The target is a bacterial cupin type-2 domain-containing protein.

Target sequence: MPKIDIASVPERTGSNYPAPFAEQAGKRIKLALGNAGKLQDFGVNLTTLPPGASSSQRHWHSHEDEFVYVLSGDMVLVTNAGEQTLHAHDCAAFPKNVADGHQLLNRGKVNAVYLEIGSRHVEDACTYPDVDLHAPAGDAGYTHKDGSPY

Starting minibinder: DDDDDDDDEQVITPNMTRKEFLNSALFRRVMKKVRRRFERFMEEFGGDDDASLPVRIKAKLKNQPEQVFQHRLKNEEDLEAFMRMVRDTRRDR

This is the structural model for those sequences.
């Protein structure tokens, strides 16, 4: 059935980041809608950020486009240009291989809910400008910026 | 061991990375327990559209904070979706 019954999608709370980097990102709650629909070329997640949660560490991708659409609540978008508030029905796009890290923060008092979409590419590496964290290509997990493992 | 027969939740804190855990005998035991609970549920409540089996795994792996995987199982498709989510190794966005 092409319609996805959202009540039938498993829920994951947490983050795969090493412990120092998962405090705010580990509070996020994800429903992997793309996986439920058996999509292969890109991910689609319905993500809830409780108050104080972050979408991620601030980052950019070498080979993957990202897109977000806010469904409810407010979030702060952080980029090199500073901070912008996203309200319900705002959206943002993050083209691949643009060295301007992005991150969403919930600094409010209510949950924020957004749809996140990202392409999937085996050669993708993820760069984190603000912290000693790197995700090399080939799904090798997380490293320090010098390449050493955690 | 019968101490977790009726438990909706398994809590695991192995000194393992996620890759090590997914390839471990512990992981196979955790997933086998979920399947056995599901099979008993289907024997007793299969055909009752209002019934569901809650499952929850809290996993605190080496050098990571606790993660929570949860679902309510009504049928085989729900079980497979849960198991696929727990096995998913894609890094966070």
């Amino acid at each position: 059935m092409p319609k996805i019954d959202i009540a039938s999608v498993p829920e994951r709370t947490g983050s795969n980041y090493p412990a120092p980097f998962a405090e705010q990102a580990g509070k996020r709650i994800k429903l992997a809608l793309g996986n439920a629909g058996k999509l292969q070329d890109f991910g689609v997640n319905l993500t809830t950020l409780p108050p104080g949660a972050s979408s991620s560490q601030r980052h950019w991708h070498s080979h993957e486009d990202e897109f977000v659409y806010v469904l409810s609540g407010d979030m702060v978008l952080v980029t090199n240009a500073g901070e912008q508030t996203l309200h319900a029905h705002d959206c943002a796009a993050f083209p691949k291989n643009v060295a301007d890290g992005h991150q969403l923060l919930n600094r409010g008092k209510v949950n924020a809910v957004y749809l996140e979409i990202g392409s999937r590419h085996v050669e993708d590496a993820c760069t984190y400008p603000d912290v000693d964290l790197h995700a090399p290509a080939g799904d090798a997990g997380y490293t320090h910026k010098d390449g050493s493992p955690y | 061991d019968d101490d977790d027969d009726d438990d909706d939740e398994q809590v695991i804190t192995p000194n393992m990375t996620r890759k090590e855990f997914l390839n471990s005998a512990l992981f196979r035991r955790v997933m086998k327990k979920v399947r056995r609970r599901f099979e008993r549920f289907m024997e007793e409540f299969g055909g009752d559209d209002d019934a569901s089996l809650p499952v929850r795994i809290k996993a605190k792996l080496k050098n990571q904070p606790e993660q929570v995987f949860q679902h309510r199982l009504k049928n085989e498709e729900d079980l497979e979706a849960f198991m696929r989510m727990v096995r998913d190794t894609r890094r966070d966005r």

All structures and outcomes here are computed rather than measured, so real binding may differ.

If Asn63Gly/Gln64Glu/Phe69Tyr were made, would binding suffer?

Prediction: Yes, it would. In the parent, which for now is the starting design, loop residues Asn63 and Gln64 hydrogen-bond to the target backbone at Ala19 and Asn16, while strand residue Phe69 rests against target Arg12. The variant has no reliable placement, so the contacts cannot single out a cause.

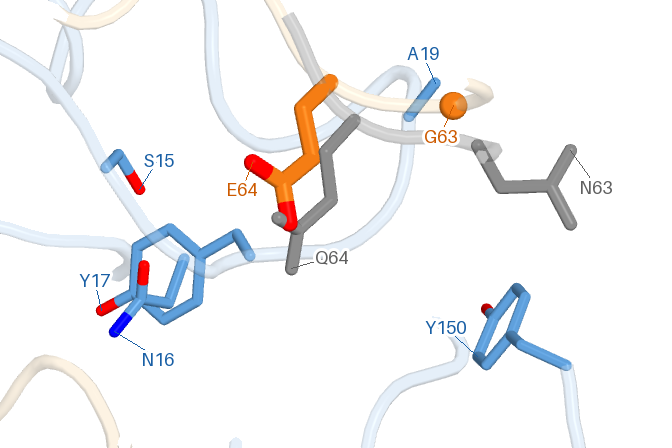
Gln64Glu and Asn63Gly near target Asn16 and Ala19, with old side chains gray, new ones orange and target residues blue. Throughout, dashed lines are the polar contacts of just the one model drawn; the discussion ignores those that don't recur across predictions.

Does Gln70Gly/Met85Ala bind better than the parent?

Prediction: No, binding declines sharply. Binder Gln70 pairs backbones with target Glu11, and helix residue Met85 covers target Pro10, Glu11 and Arg12. The model cannot dock the variant with confidence. Glycine's flexibility may unsettle the pairing strand, but neither mutation is tested alone.

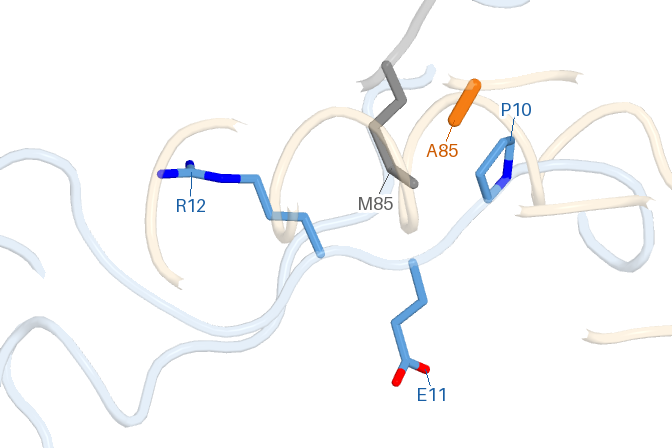
Met85Ala beside target Pro10, Glu11 and Arg12, with the variant laid onto the parent's pose.

How should Asp92Tyr/Arg93Lys rank against the parent?

Prediction: Below it. At the binder's tail, Asp92 forms salt bridges with target Arg12 and Arg28, and Arg93 with target Glu64 and Glu66. Tyrosine only grazes the target. Lysine keeps the positive charge but lies against target Glu116 and Gly118 without bridging. A new salt bridge from binder Arg91 to target Asp139 apparently cannot compensate.

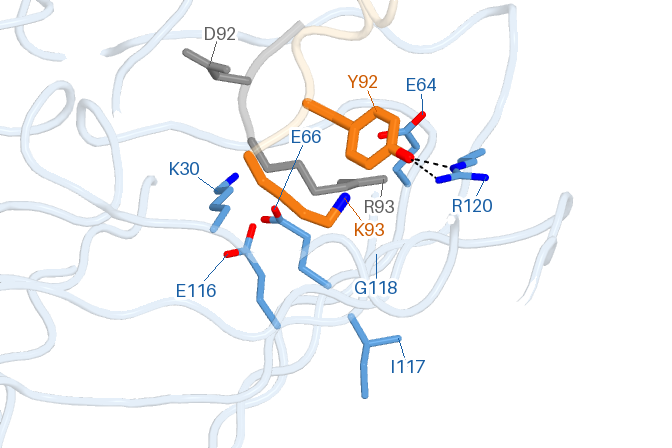
Arg93Lys and Asp92Tyr near target Lys30, Glu64, Glu66 and Glu116.

Does Gln64Arg/Arg93Lys improve binding, or is it a liability?

Prediction: It's a serious liability. The mutations replace the binder side chains that bond to target Asn16 and to target Glu64 and Glu66, and no trustworthy pose emerges. Lysine may be a poor substitute for arginine's broad hydrogen-bonding head, though the loop change could also matter.

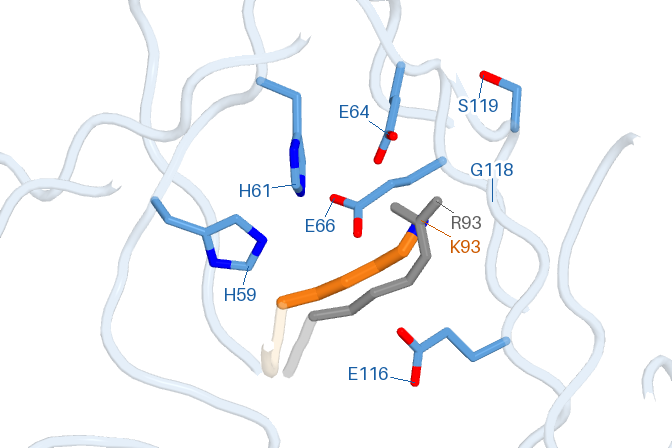
Arg93Lys near target His61, Glu64, Glu66 and Glu116.

Does Gln64Thr/Asp88Gln affect how the binder holds the target?

Prediction: It seems to, and binding weakens. Binder Thr64 loses glutamine's hydrogen bond to the backbone of target Asn16, perhaps because it is too short. Helix position 88 only skims target Asn35 either way. New contacts from binder Gln67 and Arg93 do not rescue the variant.

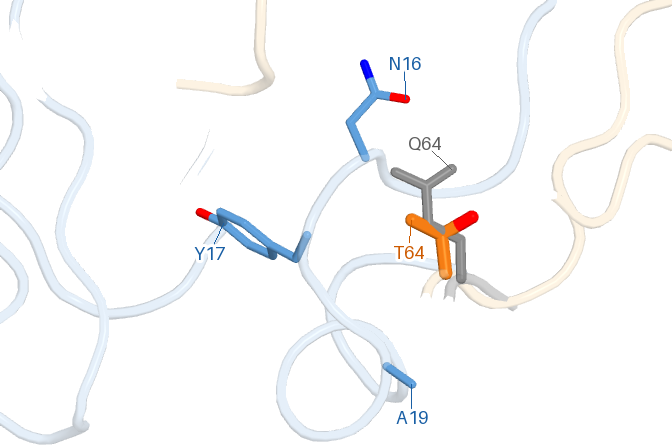
Gln64Thr beside target Asn16, Tyr17 and Ala19.

Would the Asn63Trp/Gln64Ser/Val68Leu variant lose grip on the target?

Prediction: Yes, its grip would loosen greatly. In the parent, these residues bond to target Ala19, Asn16 and Thr13, respectively. The variant's position is too uncertain to interpret. A bulky tryptophan could crowd the loop and serine could fall short, but both are guesses.

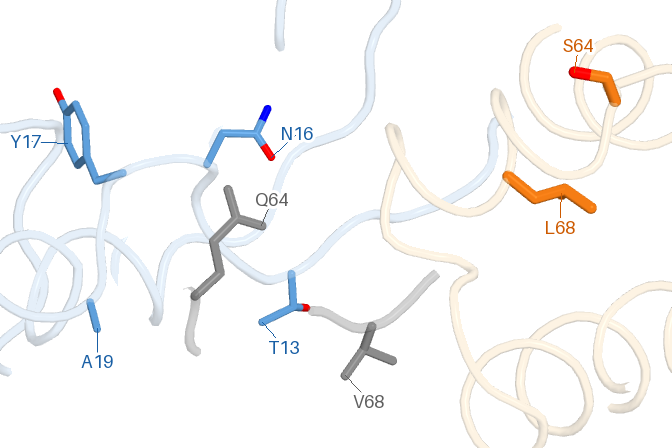
Gln64Ser and Val68Leu near target Thr13 and Asn16, with the variant laid onto the parent's pose.

If Asn63Gly/Pro65Gly were made, would binding suffer?

Prediction: No, binding would improve. Binder position 63 gives up its backbone bond to target Ala19. Pro65 lay against target Ala19 and Ala22, whereas Gly65 bonds backbone to backbone with target Asn16 and Tyr17, and binder Glu66 now pairs with target Ser15. Glycine supplies the backbone NH that proline lacks, and the more flexible loop probably lets the pairing extend. This variant becomes the parent.

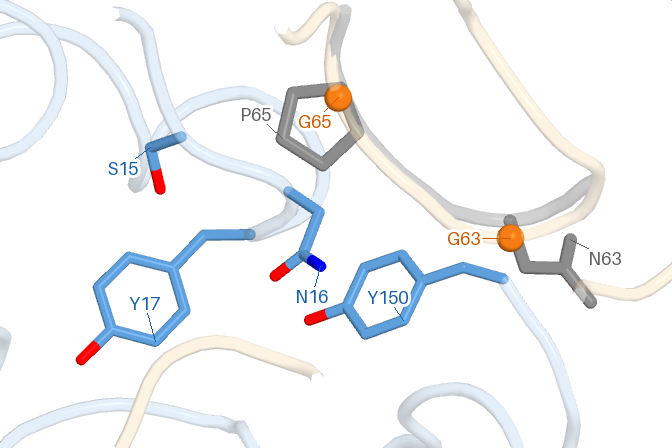
Pro65Gly and Asn63Gly near target Ser15, Asn16 and Tyr17, with the old binder laid onto the new pose.

Does Asp5Glu/Ala59Leu/Gln64Glu bind better than the parent?

Prediction: Yes, binding improves. Binder positions 5 and 59 make no lasting target contact, and Glu64 sits against target Asn16 much as glutamine did. Binder Arg91 gains a backbone partner in target Gly141 but loses Ala135, and binder Arg18 loses a salt bridge to target Asp139. The contacts do not explain the gain. All three mutations carry forward.

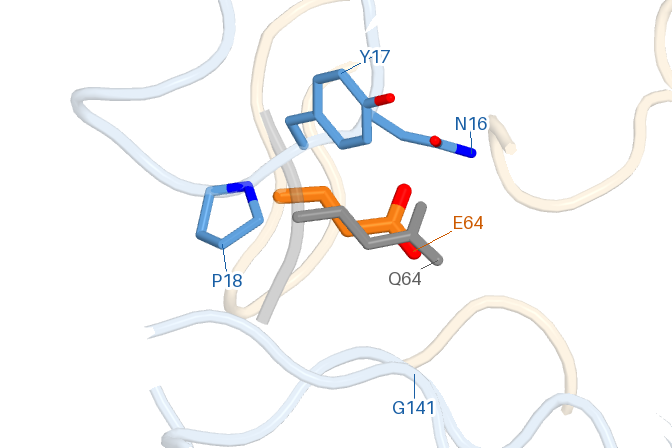
Gln64Glu near target Asn16, Tyr17 and Pro18.

How should Met85Ala/Thr89Ala rank against the parent?

Prediction: Above it. Binder Ala85 still touches target Pro10 but leaves Glu11, and loop residue Ala89 largely withdraws from target Arg12. Meanwhile, binder Phe82 reaches target Pro10, Arg90's backbone bonds to target Arg12, and Asp92 adds a salt bridge to target Lys30. Smaller side chains may let the helix and tail settle closer. Both mutations are kept, which hints that Gln70Gly was the trouble in step 2, albeit in a different parent.

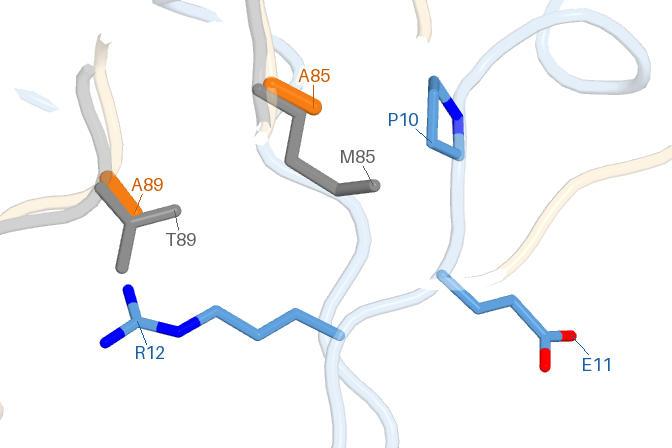
Met85Ala and Thr89Ala beside target Pro10, Glu11 and Arg12.

Does Gln70Tyr/Arg90Tyr/Arg93Ser improve binding, or is it a liability?

Prediction: It's a major liability. Binder Tyr70 preserves the backbone pairing with target Glu11, but Tyr90 loses the bond to target Arg12. Arg93 had reached target His59 and His61 and bridged to Glu64, Glu66 and Glu116, all of which serine abandons. Leaving this acidic pocket empty is the likeliest cost.

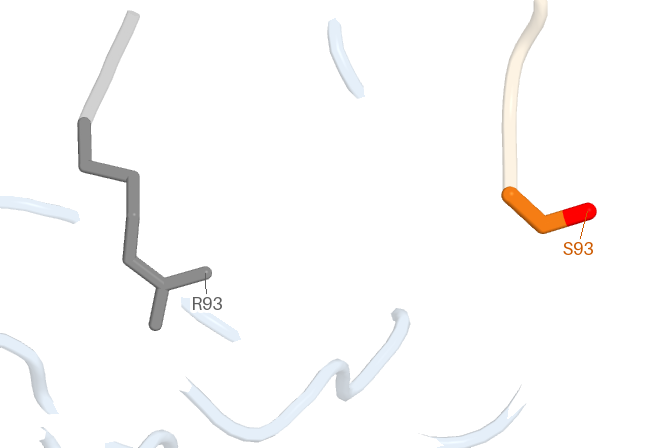
Arg93Ser, with the old binder laid onto the new pose and no target residue close enough to draw.

Does Arg84Lys/Asp92Ala/Arg93Glu affect how the binder holds the target?

Prediction: It seems to, and binding weakens severely. Binder Ala92 cannot keep aspartate's salt bridges to target Arg12, Arg28 and Lys30. Glu93 touches target Tyr17, His59 and Tyr128, but its charge is ill-suited to the glutamates that arginine engaged. Helix residue Lys84 gains a bond to target Asn35's backbone, probably a small return for those losses.

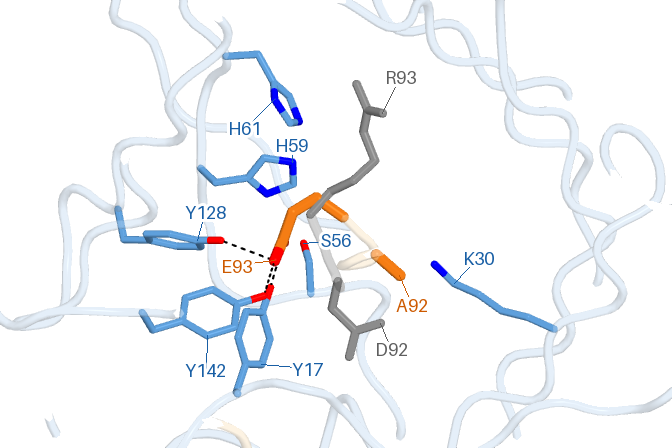
Arg93Glu and Asp92Ala near target Tyr17, Lys30, His59 and Tyr128.

Would the Arg18His/Gly65Phe/Ala85Pro variant lose grip on the target?

Prediction: Yes, its grip would loosen drastically, with no dependable pose left. Binder Arg18 only brushes target Asp139, so the other mutations are stronger suspects. Phenylalanine may obstruct the close backbone approach to target Asn16 and Tyr17, and proline may disrupt the helix facing target Pro10.

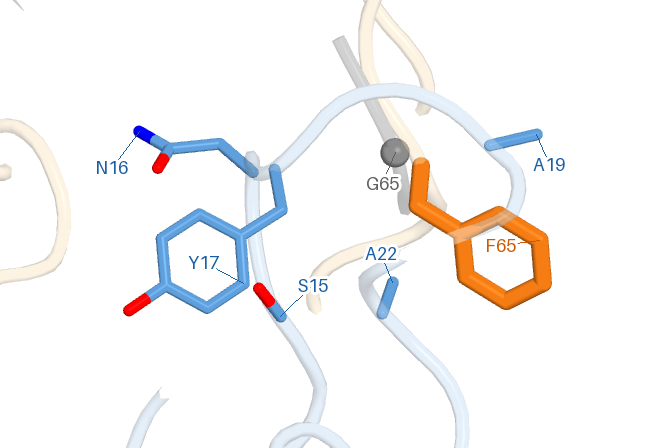
Gly65Phe near target Ser15, Asn16 and Tyr17.

If Phe69Val/Arg84Lys were made, would binding suffer?

Prediction: Yes, it would. Binder Val69 hardly reaches target Arg12, where phenylalanine offered a flat face suited to arginine. Binder Gln67, Phe82 and Asp92 also lose contacts with target Arg12, Pro10 and Lys30, respectively. Lys84 trades arginine's like-charge approach to target Lys38 for a bond to target Asn35, so the missing ring seems the likelier cause.

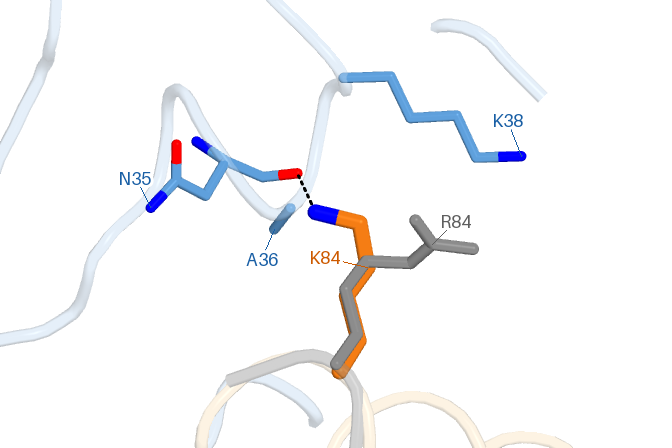
Arg84Lys near target Asn35, Ala36 and Lys38.

Does Glu64Leu/Phe69Leu/Arg91Val bind better than the parent?

Prediction: No, binding declines. Binder Leu69 still meets target Arg12, but Leu64 cannot keep glutamate's hydrogen bond to target Asn16, and Val91 loses arginine's bonds to the backbone of target Pro136 and Gly141. Binder Asp92 also loses its bridge to target Arg12. Nonpolar contact appears a poor exchange here, even with binder Arg93 newly bridging to target Asp124.

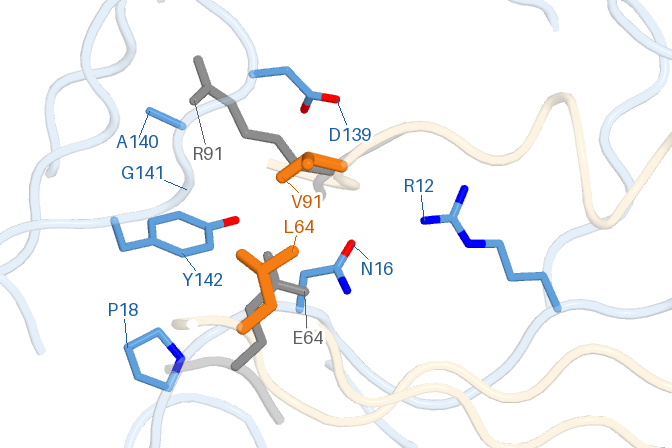
Arg91Val and Glu64Leu near target Asn16, Gly141 and Tyr142.

How should Gln67Tyr/Val68Ala rank against the parent?

Prediction: About level with it. Binder Tyr67 swaps glutamine's hydrogen bonds to target Arg12 and Asn16 for contact along Arg12, Gly14, Ser15 and Asn16, apparently an even trade. Ala68 keeps the backbone pairing with target Thr13, which needs no particular side-chain chemistry. The parent stays.

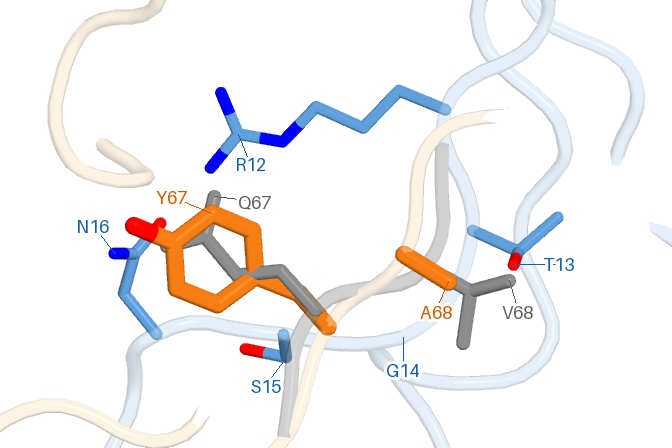
Gln67Tyr and Val68Ala along target Arg12 to Asn16.

The best design comes from step 9 and carries Asp5Glu/Ala59Leu/Asn63Gly/Gln64Glu/Pro65Gly/Met85Ala/Thr89Ala. It is predicted to bind far better than the start, with a confidently modelled interface.

Final sequence: DDDDEDDDEQVITPNMTRKEFLNSALFRRVMKKVRRRFERFMEEFGGDDDASLPVRIKLKLKGEGEQVFQHRLKNEEDLEAFMRAVRDARRDR

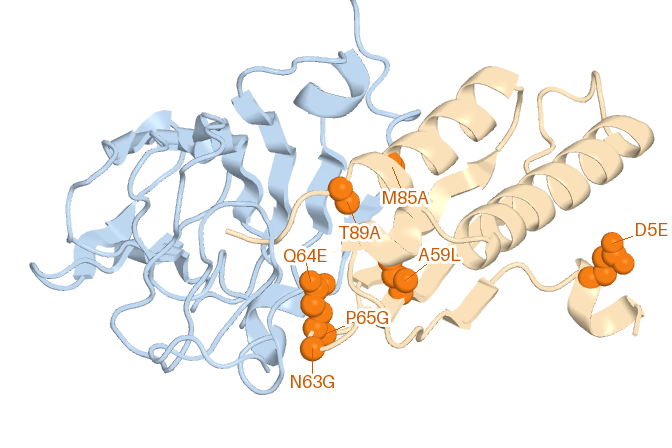
The final complex, with the target pale blue, the binder pale orange and side chains that differ from the start as orange spheres.

The predictions favor a binder whose residues 65 to 70 pair their backbone with the target's Glu11 to Tyr17 stretch. That goes with glycines at binder positions 63 and 65, a long polar side chain such as glutamate at 64, and phenylalanine at 69 against target Arg12. Positions 67 and 68 tolerate change, while alanines at 85 and 89 seem to allow a closer fit around target Pro10 and Arg12.

They also favor a charged tail on the binder: Arg91 for the target backbone around Gly141, Asp92 for target Arg12, Arg28 and Lys30, and Arg93 for target Glu64, Glu66 and Glu116. Every variant that alters Arg93 is predicted to bind worse, even with lysine. Since all mutations were tested in groups, individual preferences remain inferences, but the things to avoid appear to be stripping the tail's charges, crowding the glycine loop, and putting glycine in the pairing strand or proline in the contacting helix.